The target is a DUF2693 domain-containing protein from Cytophagales, whose residues carry no prefix here: MKRQLFHLAHSLRATGLSMADALKRAWQTIKLKAQMLVTPTRFTYVKEDGSERTAIGYYGAAPVVEGGKAENLASLAIRYFDTEVNGWRSFRADRLVIG

The starting binder is an antibody Fv, with heavy (H:) and light (L:) chains each numbered sequentially: VH: QVQLVQSGAEVKKPGASVKVSCKASGYTFTDYYMNWVRQAPRQGLEWMGMINPEDGTTRYAQKFKDRVTMTRDTSTSTVYMELSSLRSEDTAVYYCARSLFELRPHSIAYWGQGTLVTVSS VL: DIVMTQTPLSLSVTPGQPASISCRSSESKKDDDEDFAVYWYLHKPGQPPQLLIYLNDMQFSGVPDRFSGSGSGTDFTLKISRVEAEDVGVYYCMQSARLPFTFGGGTKVEIK

Structure prediction before any mutation:
């Protein structure tokens, strides 16, 4: 948990955020991912073209990996399954709408 | 311990139908989509369709839409694929295959042992 | 339907050497946030296909570290860092971004 937070925050820091803002955003992203593991969750993000998407989805987390590599929890790219269009999408943690 | 056990091999004549069963165990049957994929001799893999075992809704590849019917029986945790108007080109090994994630249909992870269907006159 | 084109059609590899298999899709994402999901399977004779990589680059449970996936746009790659005798078989990519799901034509991997 703490290690994941700091890894993600460092990735967010590299996008130009202050460490304080990076930690805040990293925490919000981790909370969203955890909620999306167990229930379809509404969230909003800014797409690459600058427009917003509000989605309801499940996080694309894998079953427990034994003998394989763990998910890269520091990744800014977050995969989810959009339940409204029945398809896979991704958003970036640095473009997640917080609050 | 996900296990998918399919019915045995079948030999059919052109024009007949075949119904292959796939009994699931080791997980909550209604939480995961089931796919059907076939492989003809010396050919690649071909997706035929999928079924949501909870409500029985189906999505079929257009190629098979008029000839395939997928059903399930939640009391026995079993899915069925019926292919009608068989042709020699339908000779293949037919696999049931469960989705990877609960509630997320666009994946294939666990496969049954396969059922050889031979169509010959 | 999305065509998945695999190259090469076959590989003959000296044990312990790397192998790389390419898969190219005939279409790319329709929206900038669509995730084009590619899966990799190994099909050994007499066995059902086994999942190796899901969602482009995630290792499935029990798959050795020598298997890795990558890709973006229309180009996807499976790498085997050090090929072993047990890795022999036909490798397939599959896209599940859109229905129908479609598989590549396969790449046969053999030991030299």
């Amino acid at each position: 948990m703490k290690r994941q937070l700091f890894h993600l925050a460092h990735s967010l820091r590299a996008t130009g955020l202050s460490m304080a803002d990076a930690l805040k955003r990293a925490w919000q992203t981790i909370k969203l991912k955890a909620q999306m593991l167990v229930t379809p969750t509404r969230f909003t993000y800014v797409k690459e073209d600058g427009s917003e998407r509000t989605a309801i989805g499940y996080y694309g987390a894998a079953p427990v990996v034994e003998g394989g590599k763990a998910e890269n929890l520091a990744s800014l790219a977050i995969r989810y399954f959009d339940t409204e269009v029945n398809g896979w999408r991704s958003f970036r943690a640095d473009r997640l709408v917080i609050g | 311990q996900v296990q998918l056990v399919q019915s045995g091999a079948e030999v059919k004549k052109p024009g007949a139908s075949v119904k292959v069963s796939c009994k699931a165990s080791g997980y909550t049957f209604t939480d995961y989509y089931m796919n059907w994929v076939r492989q003809a001799p010396r050919q690649g893999l071909e997706w035929m369709g999928m079924i949501n075992p909870e409500d029985g809704t189906t999505r079929y590849a257009q190629k098979f839409k008029d000839r395939v019917t997928m059903t399930r029986d939640t009391s026995t945790s079993t899915v069925y694929m019926e292919l009608s108007s068989l042709r020699s080109e339908d000779t293949a090994v037919y696999y049931c295959a469960r989705s990877l994630f609960e509630l997320r249909p666009h994946s294939i992870a666990y496969w049954g042992q396969g059922t050889l269907v031979t169509v010959s006159s | 339907d999305i065509v998945m084109t695999q190259t090469p059609l076959s590989l003959s590899v000296t044990p312990g050497q790397p192998a790389s298999i390419s898969c190219r899709s005939s279409e790319s994402k329709k929206d900038d946030d669509e995730d084009f999901a590619v899966y990799w399977y190994l099909h050994k004779p007499g066995q059902p296909p086994q999942l190796l990589i899901y969602l482009n680059d995630m290792q499935f449970s029990g798959v050795p570290d020598r298997f890795s996936g990558s890709g973006s746009g229309t180009d996807f790659t499976l790498k085997i860092s050090r090929v072993e005798a047990e890795d022999v078989g036909v490798y397939y990519c599959m896209q599940s971004a859109r229905l129908p799901f479609t598989f590549g034509g396969g790449t046969k991997v053999e030991i030299k």

All structures and changes in binding are computational predictions, and none has been confirmed by measurement.

Is the L:Asp33Phe + L:Ser61Lys variant predicted to bind more strongly or more weakly than the start? More weakly, so the start remains the incumbent, the best design so far. L:Asp33 forms a salt bridge with the target's Arg89 and hydrogen-bonds to Tyr45, while L:Ser61 only grazes the Val64 to Glu66 stretch. Phenylalanine cannot supply that polar chemistry, a plausible cost, but the variant has no reliable pose and either mutation could be responsible.

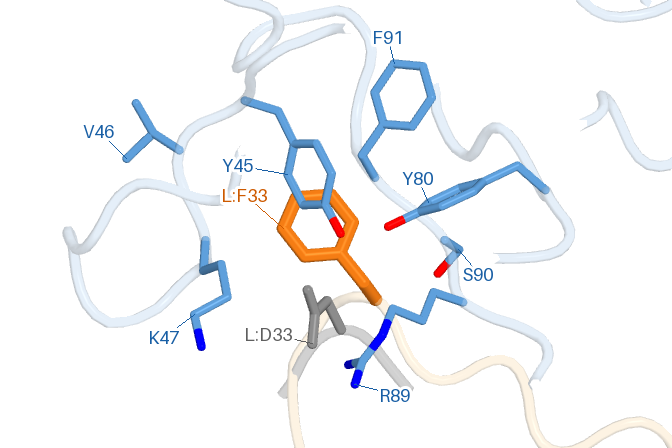
L:Asp33Phe is overlaid on the starting pose, with the old side chain gray, the new one orange, and target residues including Tyr45 and Arg89 blue. Dashes in these pictures mark polar contacts in a single prediction; the text counts only contacts that most of the models share.

Suppose H:Arg104Val is introduced: what happens to binding? Predicted binding increases, and this variant becomes the incumbent. Valine sits in CDR-H3 against the same Tyr58, Phe81 and Trp88 as arginine, and H:His106 gains packing against Asn86. A compact hydrophobic side chain probably suits this aromatic patch better than a long, charged one.

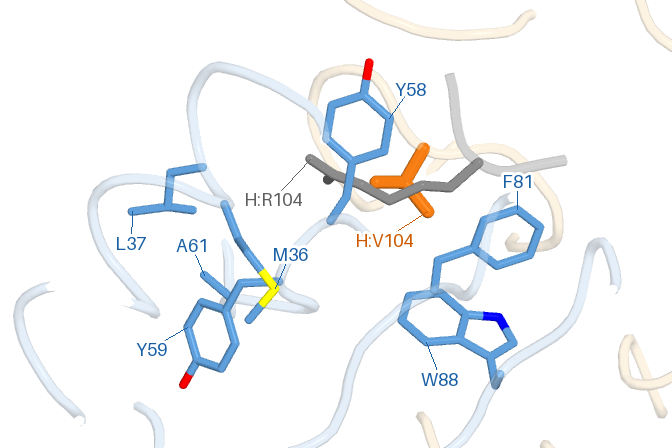
H:Arg104Val is shown with Tyr58, Phe81 and Trp88.

How does H:Phe101Pro affect recognition of the target? Modelled recognition suffers badly, and the incumbent stays. H:Phe101, in CDR-H3, lies against Gly60, Ala61 and Trp88. Proline removes the aromatic ring and constrains the backbone, either of which could explain why the variant cannot be placed with confidence.

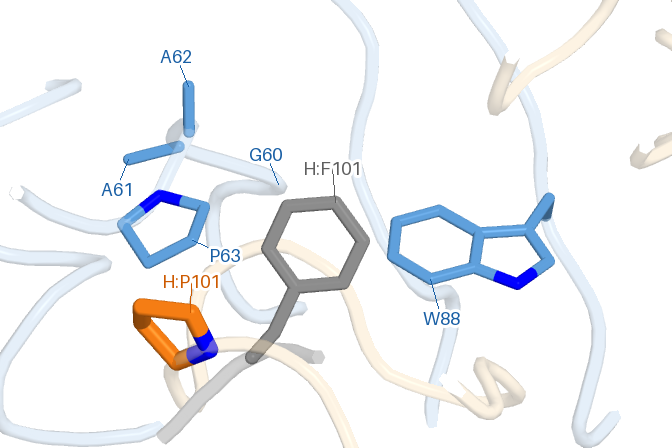
H:Phe101Pro is overlaid on the incumbent's pose near Gly60, Ala61 and Trp88.

Would H:Phe101Ser + L:Ser61Arg count as affinity-maturing? No, it sharply erodes predicted affinity. No dependable pose emerges. Serine lacks proline's backbone constraint, so the missing ring looks like the common problem at H:101, although replacing L:Ser61, which now hydrogen-bonds to the Val65 backbone, may also contribute.

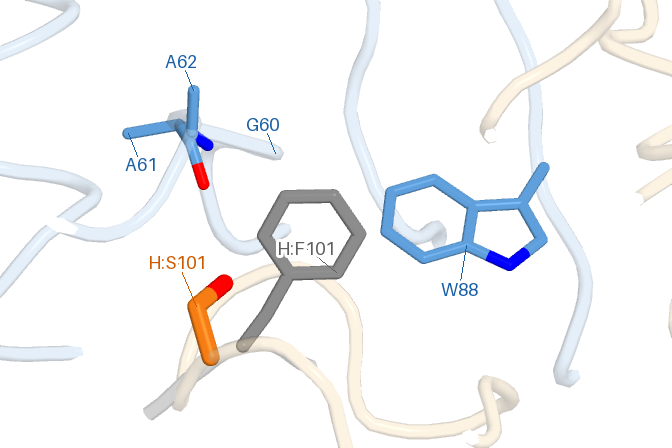
H:Phe101Ser is overlaid on the incumbent's pose near Gly60, Ala61 and Trp88.

What happens to affinity when L:Asp33Thr is introduced? Computed affinity falls steeply. In the incumbent, this CDR-L1 aspartate nestles against Tyr45, Lys47 and Arg89, hydrogen-bonds to Tyr45, pairs its charge with Arg89 and bonds backbone to backbone with Ser90. Threonine's placement is uncertain, but this lone mutation suggests that being small and polar is no substitute for the carboxylate.

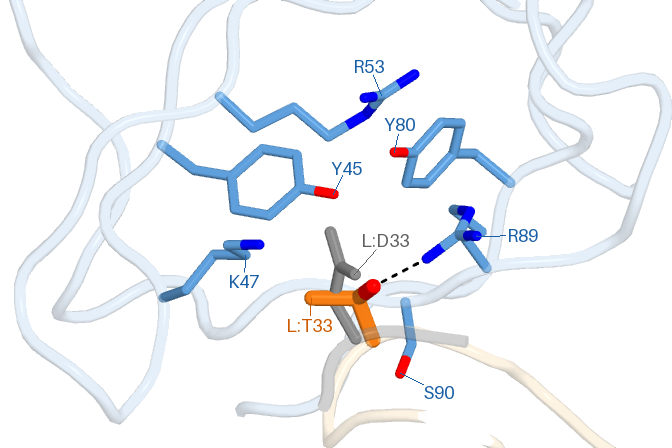
L:Asp33Thr is shown with Tyr45, Lys47 and Arg89.

Which word fits the predicted binding of L:Asp32Phe + L:Ala37Phe, stronger or weaker? Weaker, by a wide margin. In CDR-L1, L:Asp32 forms a salt bridge with Lys47 and hydrogen-bonds to the backbone of Glu48 and Asp49, while L:Ala37 touches Trp88. The rings may cost those polar bonds or crowd Trp88, but there is no trustworthy structure to decide between these explanations.

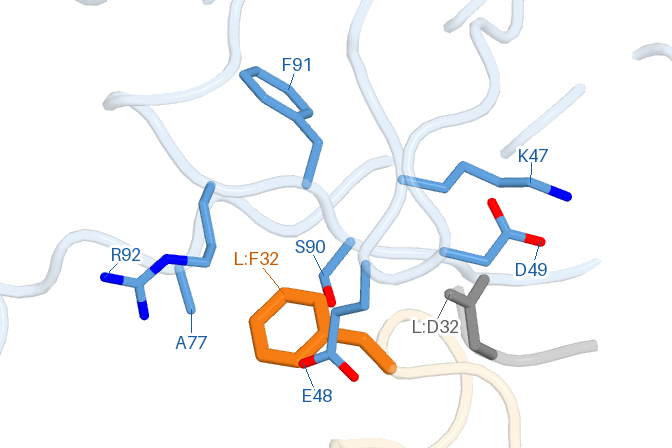
L:Asp32Phe is shown with Lys47, Glu48 and Asp49.

If L:Asp33Trp goes in, what happens to binding? Predicted binding decreases greatly, and the complex has no settled arrangement. Tryptophan offers ample surface but no negative charge for Arg89. Since small threonine also fares badly, the lost carboxylate is a likelier explanation than bulk alone.

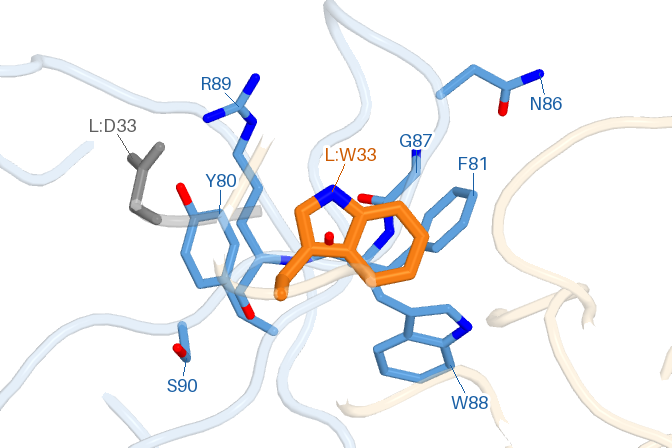
L:Asp33Trp is overlaid on the incumbent's pose near Trp88, Arg89 and Ser90.

What does L:Leu55Thr do to recognition? Modelled recognition suffers, so leucine stays. This CDR-L2 leucine rests against Arg79 and Trp88. Threonine keeps the Trp88 contact but exchanges the Arg79 packing for a backbone hydrogen bond, and H:Phe101 shifts from Gly60 toward Tyr59 and Pro63. With contacts both gained and lost, the cause is unclear.

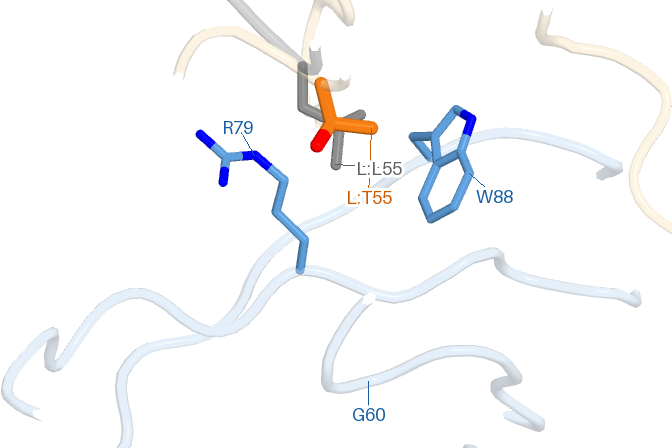
L:Leu55Thr is shown with Gly60, Arg79 and Trp88.

Does L:Asp32Arg + L:Ser61Trp mature affinity? No, it erodes computed affinity severely and leaves the pose in doubt. L:Asp32 lies close to the acidic Glu48 and Asp49, so a positive charge might seem attractive. However, arginine would face Lys47 and could not accept the same hydrogen bonds. The bulky replacement of L:Ser61 in CDR-L2 may share the blame.

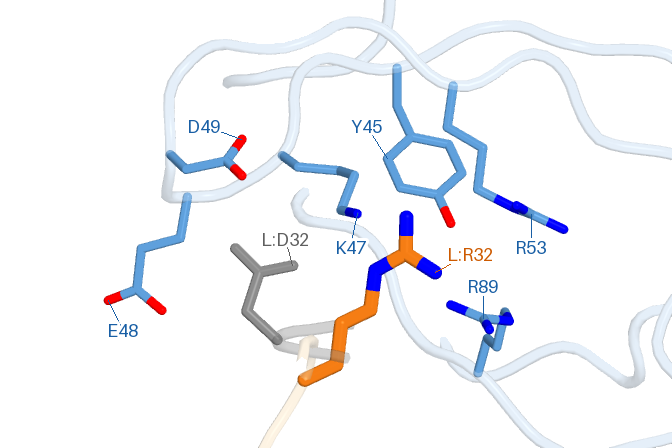
L:Asp32Arg is overlaid on the incumbent's pose near Lys47, Glu48 and Asp49.

Where does affinity go with H:Pro105Val + H:His106Tyr? Predicted affinity falls a long way. Both original CDR-H3 residues lean on Phe81, and H:His106 also touches Asn86 and makes a backbone hydrogen bond to Trp88. A changed loop shape or the larger ring could disturb this fit, though the variant yields no firm model to check.

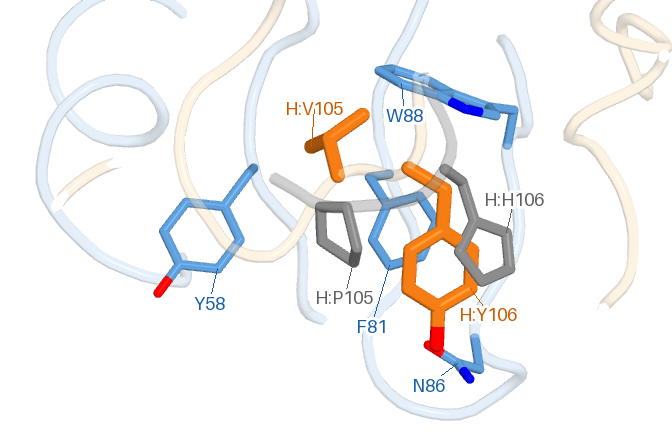
H:Pro105Val + H:His106Tyr is overlaid on the incumbent's pose near Phe81, Asn86 and Trp88.

Is H:His106Thr + L:Ser96Glu expected to be a stronger or a weaker binder? Neither; it is about equal, and the incumbent stays. Threonine gives up histidine's packing against Phe81 and Asn86 but hydrogen-bonds to Trp88, while the CDR-L3 glutamate finds no lasting partner. L:Ala37 also loses touch with Trp88. Histidine therefore appears replaceable, at least in this pairing.

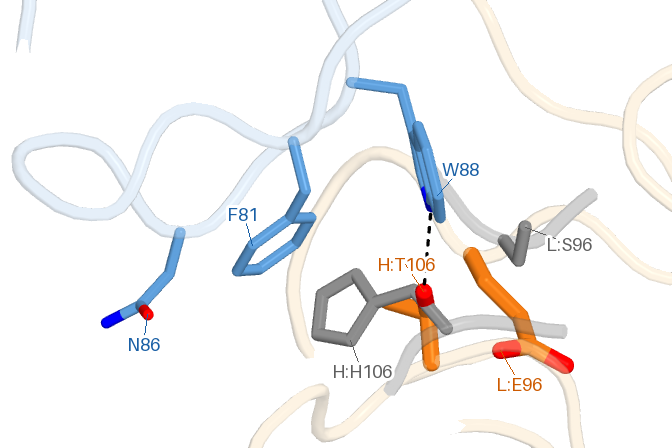
H:His106Thr + L:Ser96Glu is shown with Phe81, Asn86 and Trp88.

Suppose the trial is L:Asp31Phe + L:Asp32Lys: what happens to binding? Predicted binding decreases drastically, with no credible docking. L:Asp31 forms salt bridges with Lys47 and Arg89, and L:Asp32 with Lys47. Removing both acids and adding a positive charge probably spoils the match with this basic patch.

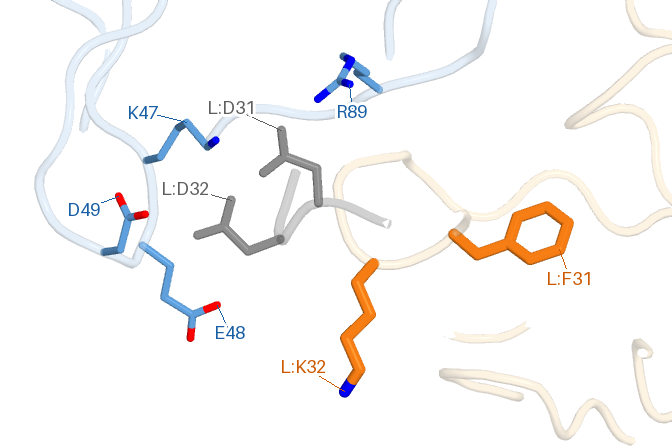
L:Asp31Phe + L:Asp32Lys is overlaid on the incumbent's pose near Lys47, Glu48, Asp49 and Arg89.

How well does the binder recognise the target with H:Pro105Gly + L:Asp33Tyr? Modelled recognition suffers heavily, and the binder's position is unresolved. Tyrosine removes the charge that pairs with Arg89, as every substitution of L:Asp33 so far does. Glycine may also loosen CDR-H3 beside Phe81, and this trial cannot separate the two effects.

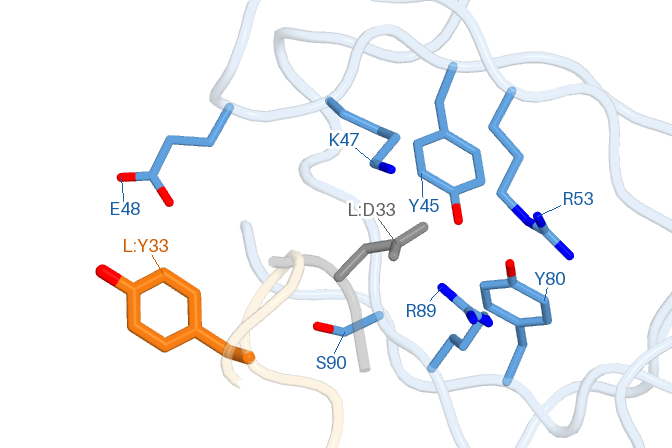
L:Asp33Tyr is overlaid on the incumbent's pose near Tyr45, Lys47 and Arg89.

Would L:Ser96Ala be considered affinity-maturing? Yes, it matures predicted affinity and joins H:Arg104Val in the incumbent. Both serine and alanine merely brush Trp88 from CDR-L3. Elsewhere, Arg79 loses its salt bridge with L:Asp35 and its packing with L:Leu55, and H:His106 no longer rests on Asn86. The contacts do not explain the gain.

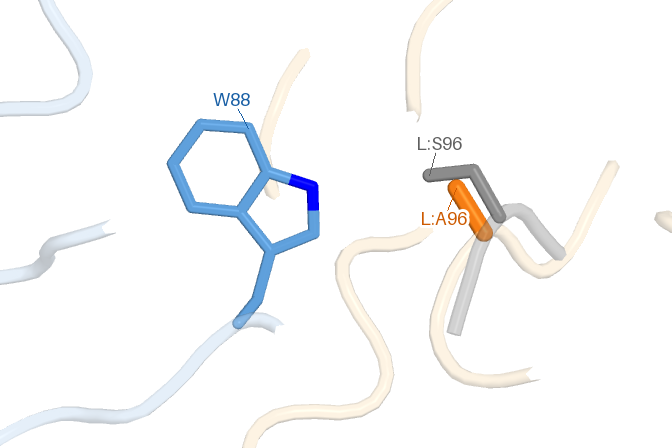
L:Ser96Ala is shown with Trp88.

What happens to affinity with L:Asp35Phe + L:Leu55Trp? Computed affinity rises, and both mutations enter the incumbent. L:Phe35, in CDR-L1, keeps the backbone hydrogen bond to Trp88 and the packing against Trp88 and Arg89, and also reaches Arg79. L:Trp55 still touches Gly60 and Trp88, and lies against Arg79 in place of a backbone hydrogen bond. H:Leu103 gains contact with Val38, while L:Asp57 loses its salt bridge to Arg79. Aromatic rings pack well against arginine and tryptophan, which may explain the gain, but the credit belongs to the pair.

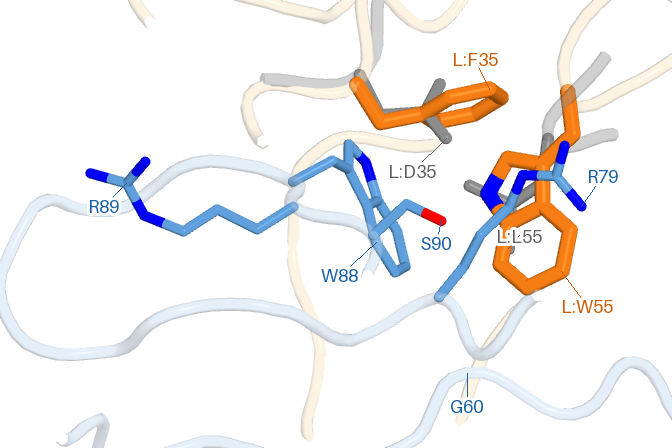
L:Asp35Phe + L:Leu55Trp is shown with Gly60, Arg79, Trp88 and Arg89.

Stronger or weaker: which describes the predicted binding of L:Trp55Asp? Much weaker, so tryptophan stays. An acid might seem a natural partner for Arg79, yet no convincing pose results. The position also abuts Gly60 and Trp88, where shielding a charge from water may be costly.

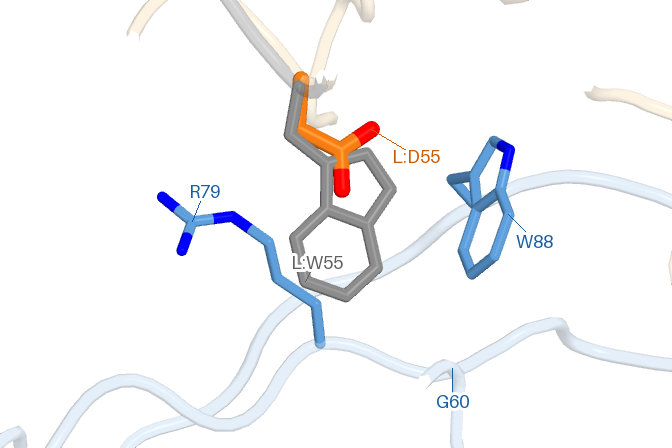
L:Trp55Asp is overlaid on the incumbent's pose near Gly60, Arg79 and Trp88.

If L:Trp55Asn is introduced, what happens to binding? Predicted binding stays about level, and the incumbent is kept. Asparagine touches Trp88 and makes a backbone hydrogen bond to Arg79. The salt bridge from L:Asp57 to Arg79 returns, perhaps offsetting lost heavy-chain contacts with Ala62 and Val38. Since asparagine is close to aspartate in size, charge is the likely trouble with aspartate. Threonine makes similar contacts yet loses ground in an earlier background, so neighbouring residues may matter too.

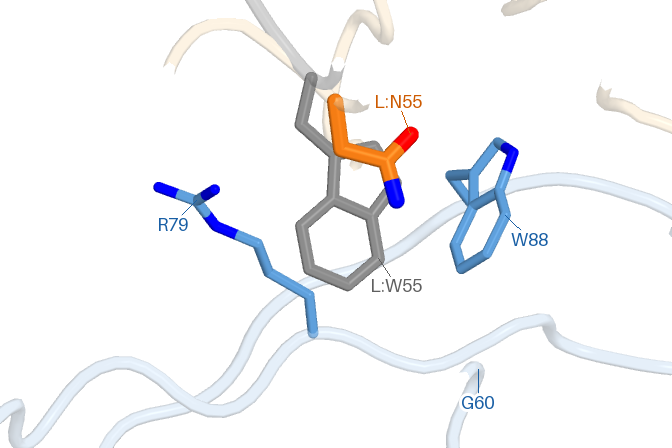
L:Trp55Asn is shown with Gly60, Arg79 and Trp88.

What effect does H:Pro105Ser + L:Ala97Ser have on recognition? Modelled recognition looks essentially the same, and neither mutation is kept. Proline's packing against Phe81 dwindles to a glancing contact, and L:97 in CDR-L3 loses its faint touch on Gly87. A new hydrogen bond from H:His106 to the Asn86 backbone may compensate.

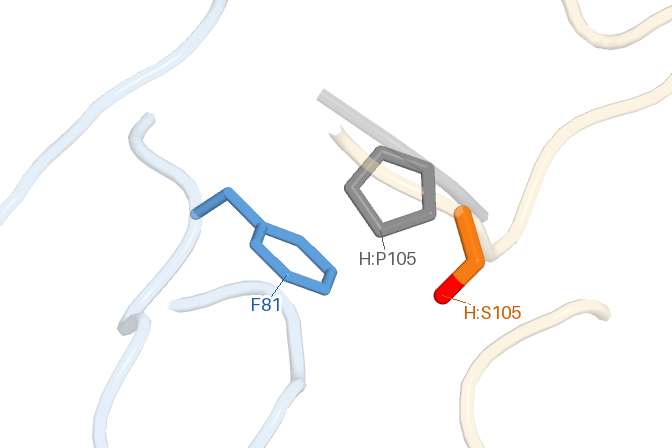
H:Pro105Ser is shown with Phe81.

The best design in the series carries H:Arg104Val + L:Asp35Phe + L:Leu55Trp + L:Ser96Ala and is predicted to bind far better than the start: VH: QVQLVQSGAEVKKPGASVKVSCKASGYTFTDYYMNWVRQAPRQGLEWMGMINPEDGTTRYAQKFKDRVTMTRDTSTSTVYMELSSLRSEDTAVYYCARSLFELVPHSIAYWGQGTLVTVSS VL: DIVMTQTPLSLSVTPGQPASISCRSSESKKDDDEFFAVYWYLHKPGQPPQLLIYWNDMQFSGVPDRFSGSGSGTDFTLKISRVEAEDVGVYYCMQAARLPFTFGGGTKVEIK

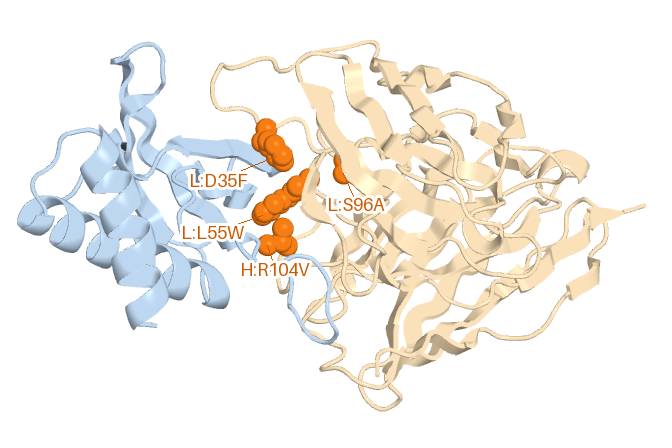
The final complex shows the target in pale blue, the binder in pale orange and the side chains that differ from the start as orange spheres.

Against this target, the predictions favor a binder with an acidic CDR-L1 and a largely hydrophobic surface around Trp88. In the confidently modelled final interface, L:Asp31 and L:Asp33 pair with Arg53 and Arg89, L:Asp33 hydrogen-bonds to Tyr45, and L:Asp32 holds the backbone of Glu48 and Asp49. The case for aspartate is firmest at L:33, where single mutations test it.

On the hydrophobic side, they favor phenylalanine at H:101 against Gly60, Ala61 and Trp88, compact valine at H:104 against Tyr58, Phe81 and Trp88, and the pair L:Phe35 and L:Trp55 around Arg79 and Trp88, although neutral asparagine serves about as well at L:55. Alanine is preferred to serine at L:96, and H:105 and H:106 each accept a small polar residue in the pairings tried. The changes to avoid are stripping the acids from L:31 through L:33, removing the aromatic ring at H:101 and putting a negative charge at L:55.